# Mutations in a minibinder against a Desulfobacter head completion/stabilization protein

A binder at this site must bury exposed aliphatic and aromatic side chains while accommodating the charged groups and open loop backbone that lie among them. The target is a head completion/stabilization protein from uncultured Desulfobacter sp., possibly a single domain of it. All structures and effects described here come from computation, and none from experiment.

Target sequence: MSFTGFSDQIDSQTVVGNTSFYPEINLSAFQASYRLPGEYREDMLIDRLKLAITWANGELADWQAEKAAEGIMNIGDILPDDLPAWGNPLVLLYLRAVSCKAKAFLLADYATMLRKSDAQSDAMEADETAGRWHRMASDAINQIQGKTNIHAEAL

Starting minibinder, 64 residues: MSSYFSDEIFDAVFDAVDAVVNGEISNEEYAEIMRAVVEKAPDDPLLIFLLGPAGLEQAREERQ

The predicted pose of the binder on its target:
Amino acid sequence: MSFTGFSDQIDSQTVVGNTSFYPEINLSAFQASYRLPGEYREDMLIDRLKLAITWANGELADWQAEKAAEGIMNIGDILPDDLPAWGNPLVLLYLRAVSCKAKAFLLADYATMLRKSDAQSDAMEADETAGRWHRMASDAINQIQGKTNIHAEAL
Amino acid sequence: MSSYFSDEIFDAVFDAVDAVVNGEISNEEYAEIMRAVVEKAPDDPLLIFLLGPAGLEQAREERQ
């Protein structure tokens, strides 16, 4: 029976890979928190998250290089004073940047679909909402860079 | 239709994150806020996404 290899349709454990410096994205947790339409194929959702990751990592490239020069190999190892590991604000900001950017991409796709169905008022609202998600993503990236500008203390 | 971006949990979490990164609250105040959010909405999908199951468990246990 060849159908047992069907991916099991248990996609709740699918992760979107990342570099070793940044966290992987759990697809099912992203779907649950952002109420993604069921009509999106899993590989399409993964593609939007990969685009968001590519964007975020590109924006942070110089920042990451500075941290790597300090011997930091994982964003989660940047430990603000006395914060619990489960609440690392840099990790949360990164996850916000990626998830918000992916959501913005999905909303832009939705707005395009609404225009094709002659729902221009709804399309305009979706575009405005996408703009807010883009800005939230950019703000998170800027806060990572601006609030963790620990210059190499190599004197 | 509303999404999680307008959710009270999203706002509470990221207002706290913004405040601690900007130096407006202390790390201890941030941790207290985050523990209170977890206690209020322990099964919220956004918290599962951000903190993971292990992080949620630790946050709940530290609320003692």
């Amino acid at each position: 029976m060849s159908f047992t290899g069907f991916s099991d349709q248990i996609d709740s454990q699918t992760v979107v890979g990342n570099t070793s410096f940044y966290p992987e994205i759990n697809l099912s947790a992203f779907q649950a928190s952002y109420r993604l339409p069921g009509e999106y194929r899993e590989d399409m959702l993964i593609d939007r998250l990969k685009l968001a990751i590519t964007w975020a990592n590109g924006e942070l490239a110089d920042w990451q290089a500075e941290k790597a020069a300090e011997g930091i190999m994982n964003i989660g190892d940047i430990l603000p004073d006395d914060l619990p590991a489960w609440g690392n604000p840099l990790v949360l900001l990164y996850l916000r940047a990626v998830s918000c950017k992916a959501k913005a991409f999905l909303l832009a796709d939705y707005a395009t679909m609404l225009r094709k169905s002659d729902a221009q008022s709804d399309a305009m609202e979706a575009d405005e909402t996408a703009g807010r998600w883009h800005r939230m993503a950019s703000d998170a990236i800027n806060q990572i860079q601006g609030k963790t500008n620990i210059h190499a203390e190599a004197l | 239709m509303s999404s999680y971006f307008s959710d009270e949990i999203f706002d509470a979490v990221f207002d706290a994150v913004d405040a601690v990164v900007n130096g407006e609250i202390s790390n201890e105040e941030y941790a207290e806020i985050m523990r209170a959010v977890v206690e209020k909405a322990p099964d919220d999908p956004l918290l599962i996404f951000l903190l993971g199951p292990a992080g949620l468990e630790q946050a709940r246990e530290e609320r003692q």

The starting binder has an N-terminal loop and four helices. Helix 1 lies along target P89, L92, L93 and R96, helix 3 covers the patch around target F30 and L95, and helices 2 to 4 gather around target W86. Each trial mutates the template, the best design so far, and is compared with it. Residues belong to the binder unless marked as the target's.

## Trial 1: F14->M, L51->I, A59->R

With F14->M, L51->I and A59->R, predicted affinity is much lower. M14 keeps to target R96, adding a backbone hydrogen bond, but leaves target L92. I51 only grazes target W86, where leucine packs, and R59 loses that ring. The pose shifts, and a new salt bridge from D7 to target R35 apparently cannot offset the thinner packing.

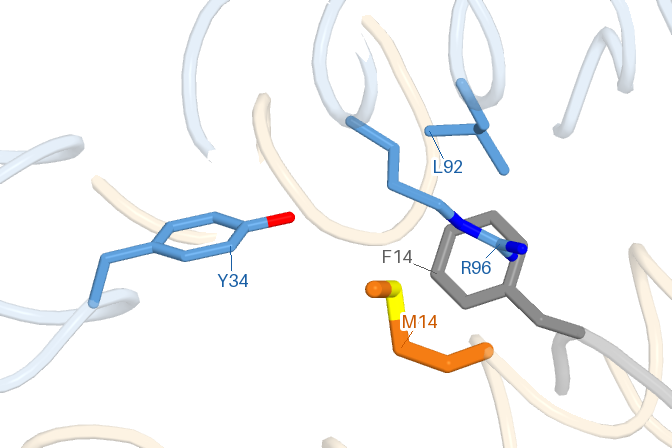
F14->M near target Y34, L92 and R96, with the old side chain gray, the new one orange and target residues blue. Throughout, dashed lines are the polar contacts of just the one model drawn; the description keeps to bonds found in a majority of the models.

## Trial 2: S3->D, F14->Y, V17->W

Predicted affinity falls sharply with S3->D, F14->Y and V17->W, and the binder cannot be placed reliably. In the template, V17 nestles against target P89, L92 and L93. Tryptophan may be too bulky there, though the other mutations could also contribute.

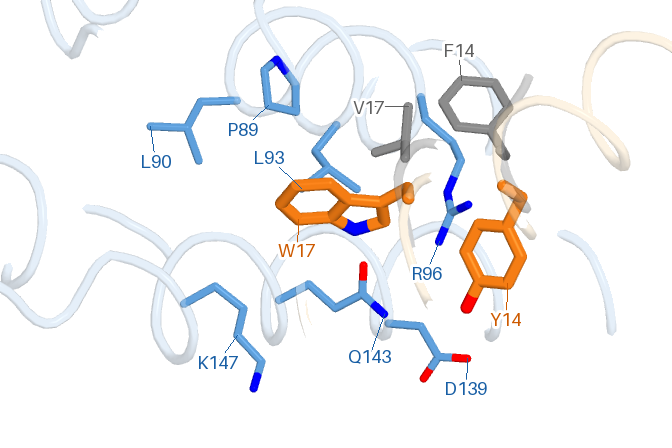
V17->W and F14->Y laid onto the template's pose, near target P89, L93 and R96.

## Trial 3: S3->D, L50->I

Pairing S3->D with L50->I gives much lower predicted affinity. D3 loses serine's faint contact with target K103 and W133. In helix 3, I50 still packs on target L92 and L95, while F49 trades target S99 for S33. These small changes do not explain so large a drop.

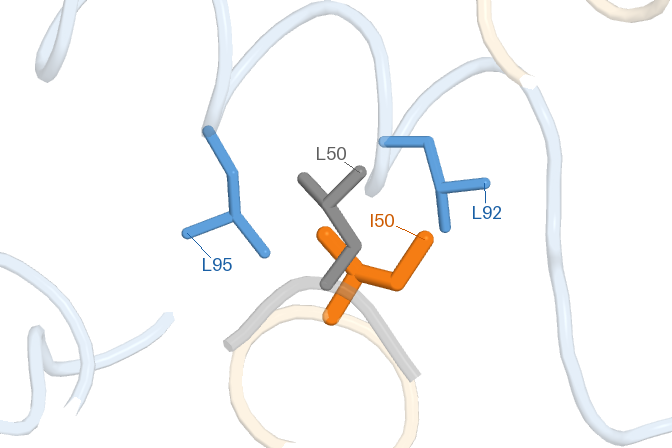
L50->I beside target L92 and L95.

## Trial 4: F14->Y, L51->E, E62->L

The combination F14->Y, L51->E and E62->L lowers predicted affinity greatly. Y14 retains its packing and adds a hydrogen bond to the backbone of target L92. However, E51 scarcely reaches target W86, L62 cannot hydrogen-bond to it as glutamate does, and the pose shifts. A weakened hold on this indole is a plausible cause.

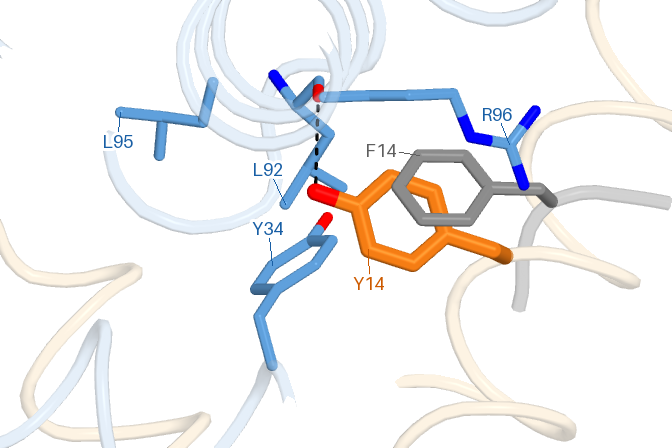
F14->Y among target Y34, L92, L95 and R96.

## Trial 5: L50->N, A59->Y

Under L50->N and A59->Y, predicted affinity is far lower. Y59 packs on target W86 as alanine does. N50 keeps target L92 but loses L95, and P45 and L46 release target S33. A polar amide probably suits this leucine-lined surface poorly.

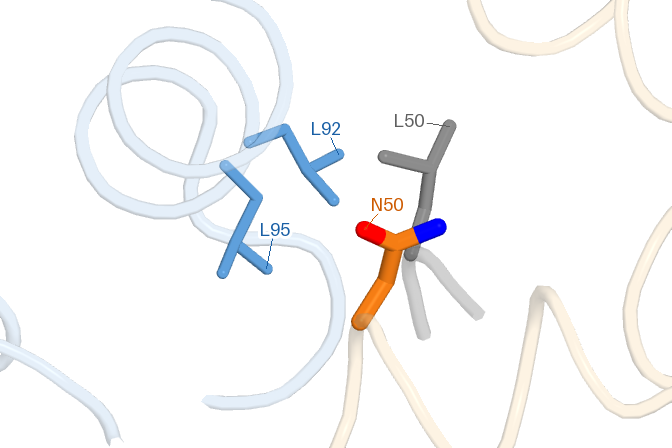
L50->N beside target L92 and L95.

## Trial 6: D18->E, Y30->K, A59->E

Introducing D18->E, Y30->K and A59->E sends predicted affinity much lower and leaves the binding pose uncertain. In the template, D18 forms a salt bridge with target R96, Y30 packs on target L83 and hydrogen-bonds to the G87 backbone, and A59 rests on target W86. Placing charges at the latter two positions may disrupt that packing.

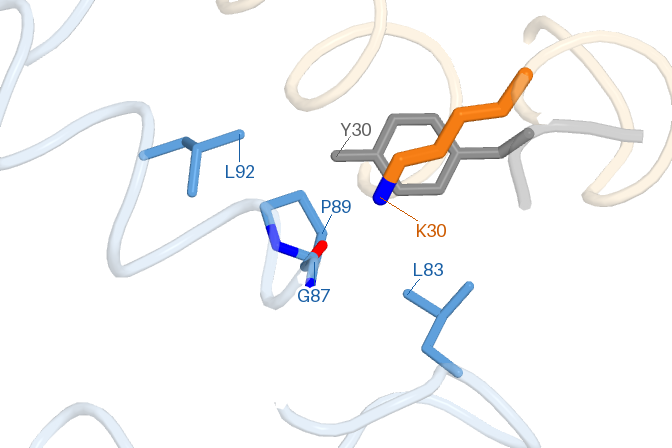
Y30->K laid onto the template's pose, near target L83, G87 and P89.

## Trial 7: F5->R, G55->Y, A59->H

Predicted affinity is much lower for F5->R, G55->Y and A59->H. R5 gives up phenylalanine's packing on target W133. Y55 gains packing on target W86, but H59 loses it and the hydrogen bond from E62 disappears. The large ring may displace its helix 4 neighbors.

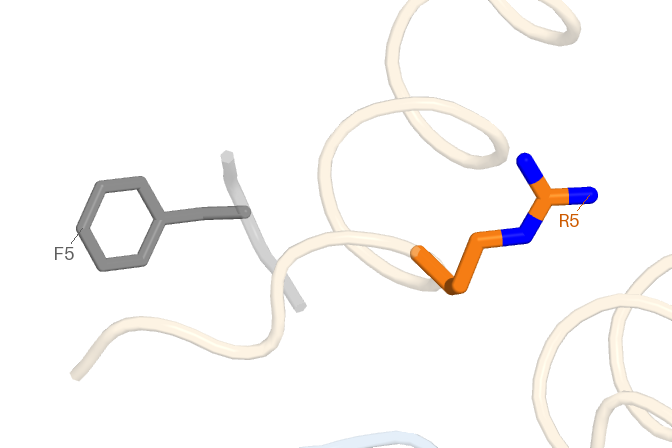
F5->R, with the old binder laid onto the new pose and no target residue close enough to draw.

## Trial 8: F10->W, L50->I

A steep fall in predicted affinity follows F10->W and L50->I. W10 keeps target R96 and M136 and adds Y34, while I50 loses target L95. L50->I also features in the drop of trial 3, suggesting that branching close to the backbone fits poorly here, although it is never tested alone.

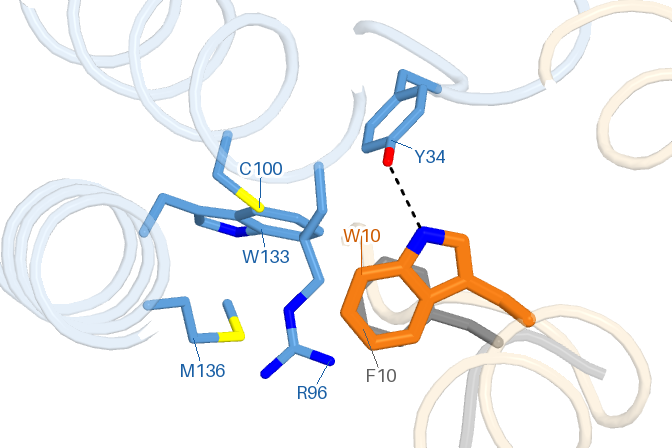
F10->W among target Y34, R96, W133 and M136.

## Trial 9: V13->M, D18->S, L46->S

Together, V13->M, D18->S and L46->S give lower predicted affinity. M13, like valine, merely brushes target L92. S18 keeps the hydrogen bond to target Q143 but has no charge to pair with R96, and S46 largely abandons the packing on target S33 and Y34. Either loss could account for the decline.

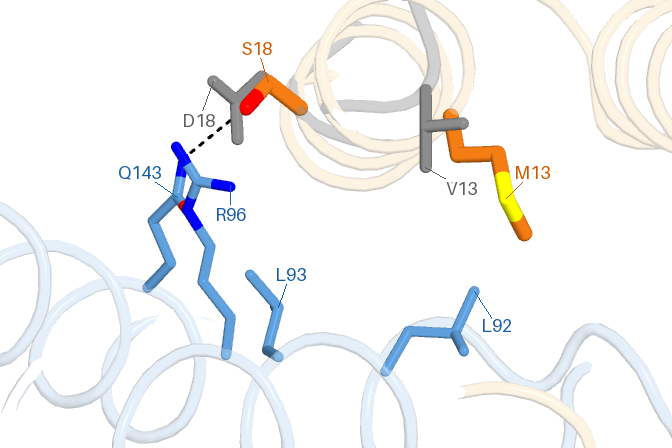
D18->S and V13->M near target L92, R96 and Q143.

## Trial 10: V17->L, V21->P

Predicted affinity is lower with V17->L and V21->P. L17 preserves valine's contacts, but P21 no longer packs on target P89, and proline may distort helix 1. Elsewhere, E28 approaches target D82, a potentially repulsive pairing.

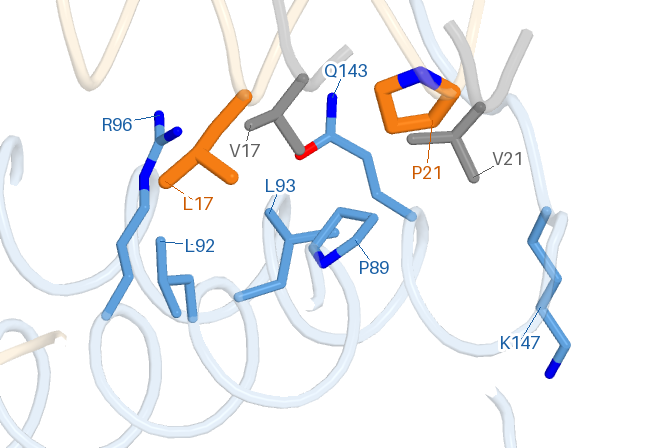
V17->L and V21->P near target P89, L92 and L93.

## Trial 11: F10->M, R63->A

With F10->M and R63->A, predicted affinity is higher, and this variant becomes the template. Position 10 moves from target R96 and M136 to Y34 and W133, whose rings may favor a flexible thioether. F14 gains a backbone hydrogen bond to target R96 while leaving L92. Position 63 has no stable contact before or after, though an indirect contribution remains possible.

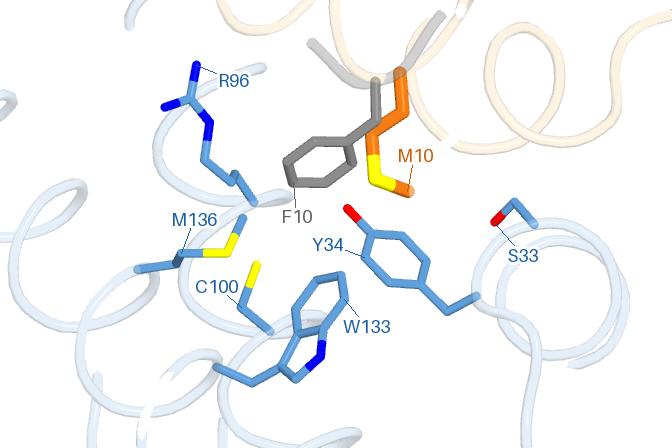
F10->M among target Y34, R96, W133 and M136.

## Trial 12: S3->M, F5->Y, L51->W

The set S3->M, F5->Y and L51->W lowers predicted affinity. M3 only skims target W133, and position 5 remains unengaged. W51 keeps the packing on target W86 and hydrogen-bonds to its backbone, while M10 loses target W133 and L46 loses target Y34. These mixed changes offer no clear explanation.

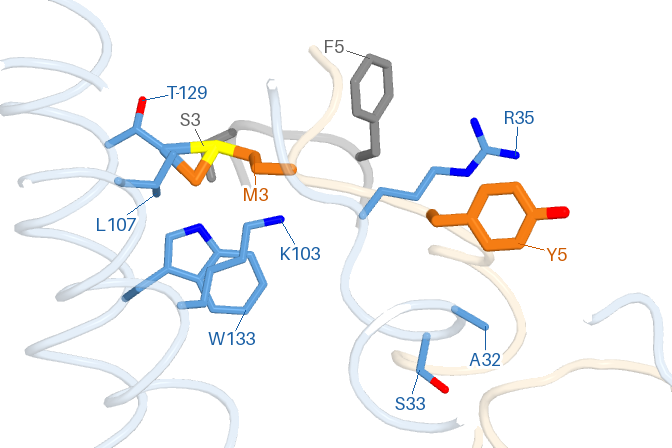
F5->Y and S3->M near target R35, K103 and W133, with the old binder laid onto the new pose.

## Trial 13: Y4->I, N27->K

Lower predicted affinity results from Y4->I and N27->K. Y4 packs on target L107 in this template, whereas I4 just grazes target R132. K27 keeps target L83 and adds P80, so the lost aromatic packing in the N-terminal loop seems the likelier cause.

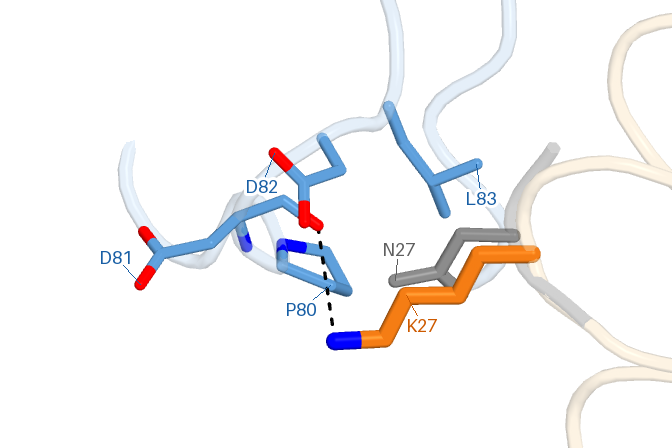
N27->K beside target P80, D81, D82 and L83.

## Trial 14: F49->L, A59->L

F49->L with A59->L leaves predicted affinity essentially unchanged, and the template stays. The smaller L49 retains target A29, F30 and Y34 but releases I25, L95 and S99, while I48 gains target A29. L59 still packs on target W86. Both mutations may be tolerated, or their effects may cancel.

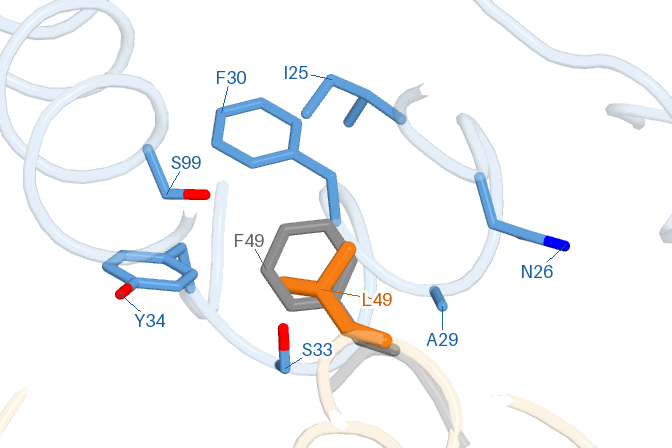
F49->L among target I25, A29, F30 and Y34.

## Trial 15: G55->Y, E62->D

Predicted affinity drops far below the template's with G55->Y and E62->D. Y55 packs on target W86, but the shorter D62 makes no hydrogen bond to it, and the salt bridge between D18 and target R96 is also lost. As in trial 7, added bulk at position 55 accompanies a loss at 62, so crowding and shorter reach cannot be separated.

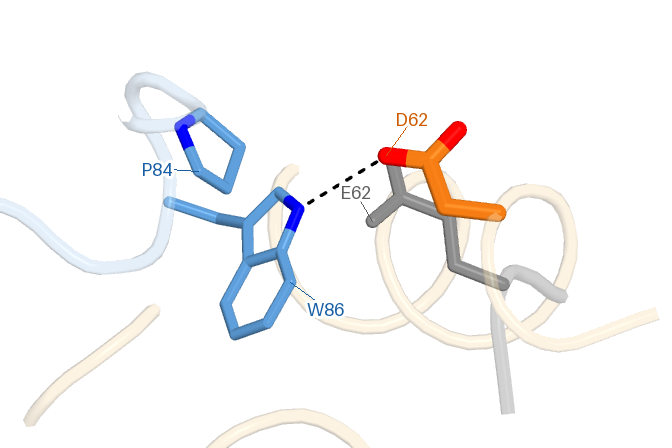
E62->D near target P84 and W86.

## Trial 16: A36->D, F49->L

Combining A36->D and F49->L gives higher predicted affinity, and both pass into the template. L49 and I48 behave as in trial 14, and D36, like alanine, has no lasting target contact. M10 even loses target W133, so the contacts do not explain the gain. D36 may act indirectly, or L59 may have masked a benefit of L49.

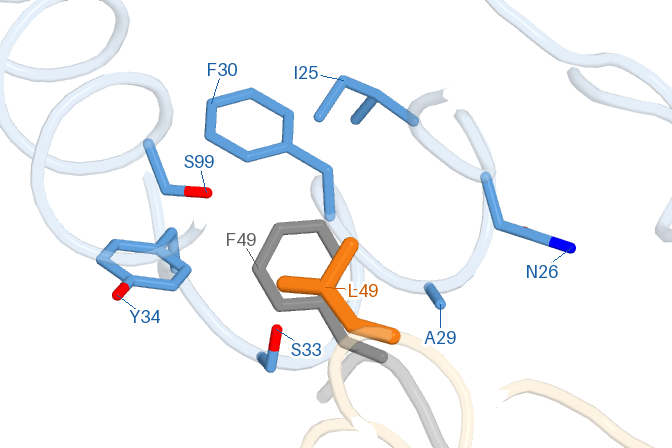
F49->L among target A29, F30, S33 and Y34.

## Trial 17: S6->T, E24->D, A31->L

Predicted affinity is higher with S6->T, E24->D and A31->L, and all are carried forward. In helix 2, L31 packs on target L83, P84 and W86, a patch that alanine barely reaches. T6 exchanges a hydrogen bond to target R35 for packing on W133 and M136, while S2 and S3 take up target R35. Position 24 stays out of contact. Fuller nonpolar burial at positions 6 and 31 probably helps.

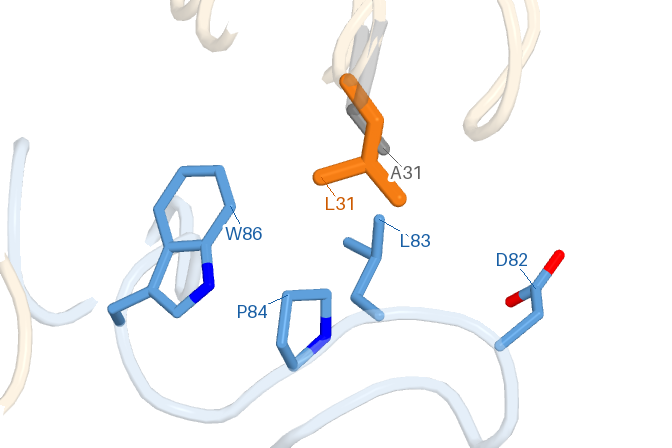
A31->L beside target L83, P84 and W86.

## Trial 18: S2->E, P45->I

After S2->E and P45->I, predicted affinity is much lower and the binder adopts a different pose. E2 loses serine's hydrogen bond to target R35 despite its complementary charge. I45 loses proline's packing on target A32 and S33, where the compact ring may help seat helix 3.

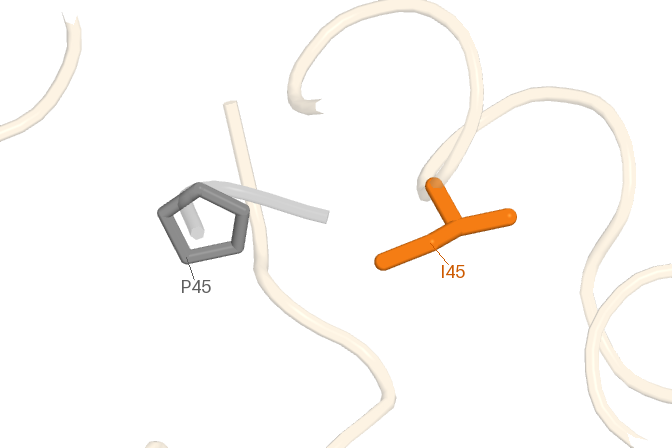
P45->I, with the old binder laid onto the new pose and no target residue close enough to draw.

## Trial 19: F5->Y, M10->A, L46->R

F5->Y, M10->A and L46->R yield much lower predicted affinity. Y5 gains target Y34, but A10 loses both that ring and target W133, presumably through lack of reach. R46 only brushes target S33, where leucine packs, and the hydrogen bond from S2 to target R35 disappears.

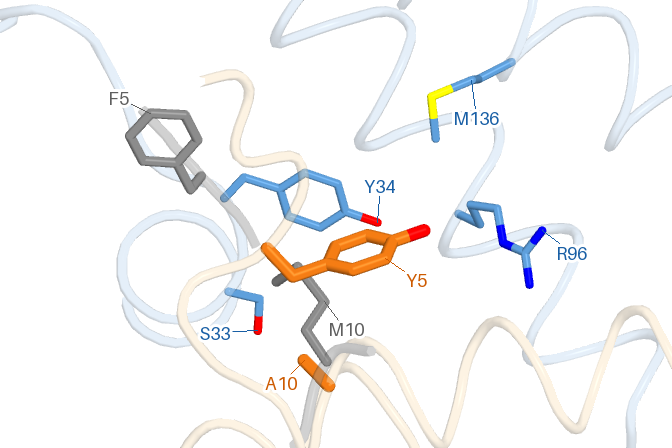
F5->Y and M10->A near target Y34, R96 and M136, with the old binder laid onto the new pose.

## The final design

The best design is that of trial 17, carrying S6->T, F10->M, E24->D, A31->L, A36->D, F49->L and R63->A. Its predicted affinity is much higher than the starting binder's, and its interface is modelled with confidence.

Final sequence: MSSYFTDEIMDAVFDAVDAVVNGDISNEEYLEIMRDVVEKAPDDPLLILLLGPAGLEQAREEAQ

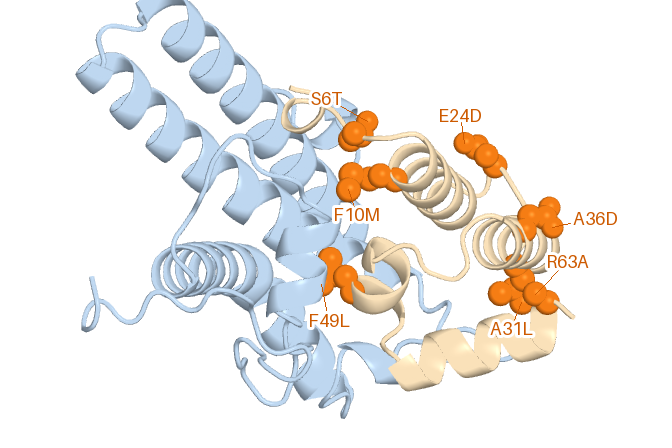
The final complex, with the target pale blue, the binder pale orange and side chains that differ from the start as orange spheres.

## What the target wants from a binder

The predictions favor medium-sized nonpolar side chains across the central surface: V17 and V21 on target P89 and L93, L50 on target L92 and L95, and L49 on target A29, F30 and Y34, supported by P45 and L46 at target S33. Target W86 is best enclosed by L31, M34, L51 and a nonpolar residue at 59, with E62 long enough to hydrogen-bond. Y30 covers the adjoining target loop.

Target R96 suits the ring of F14 and the carboxylate of D18. Toward the binder's N terminus, the predictions favor serine at 2 for target R35, an aromatic at 4 for target L107, and T6 and M10 against target W133.

They disfavor charges at packing positions 30, 46, 51 and 59, isoleucine or asparagine at 50, tyrosine at 55, tryptophan at 17 and proline at 21. Because every trial combines mutations, these preferences for individual positions remain inferences.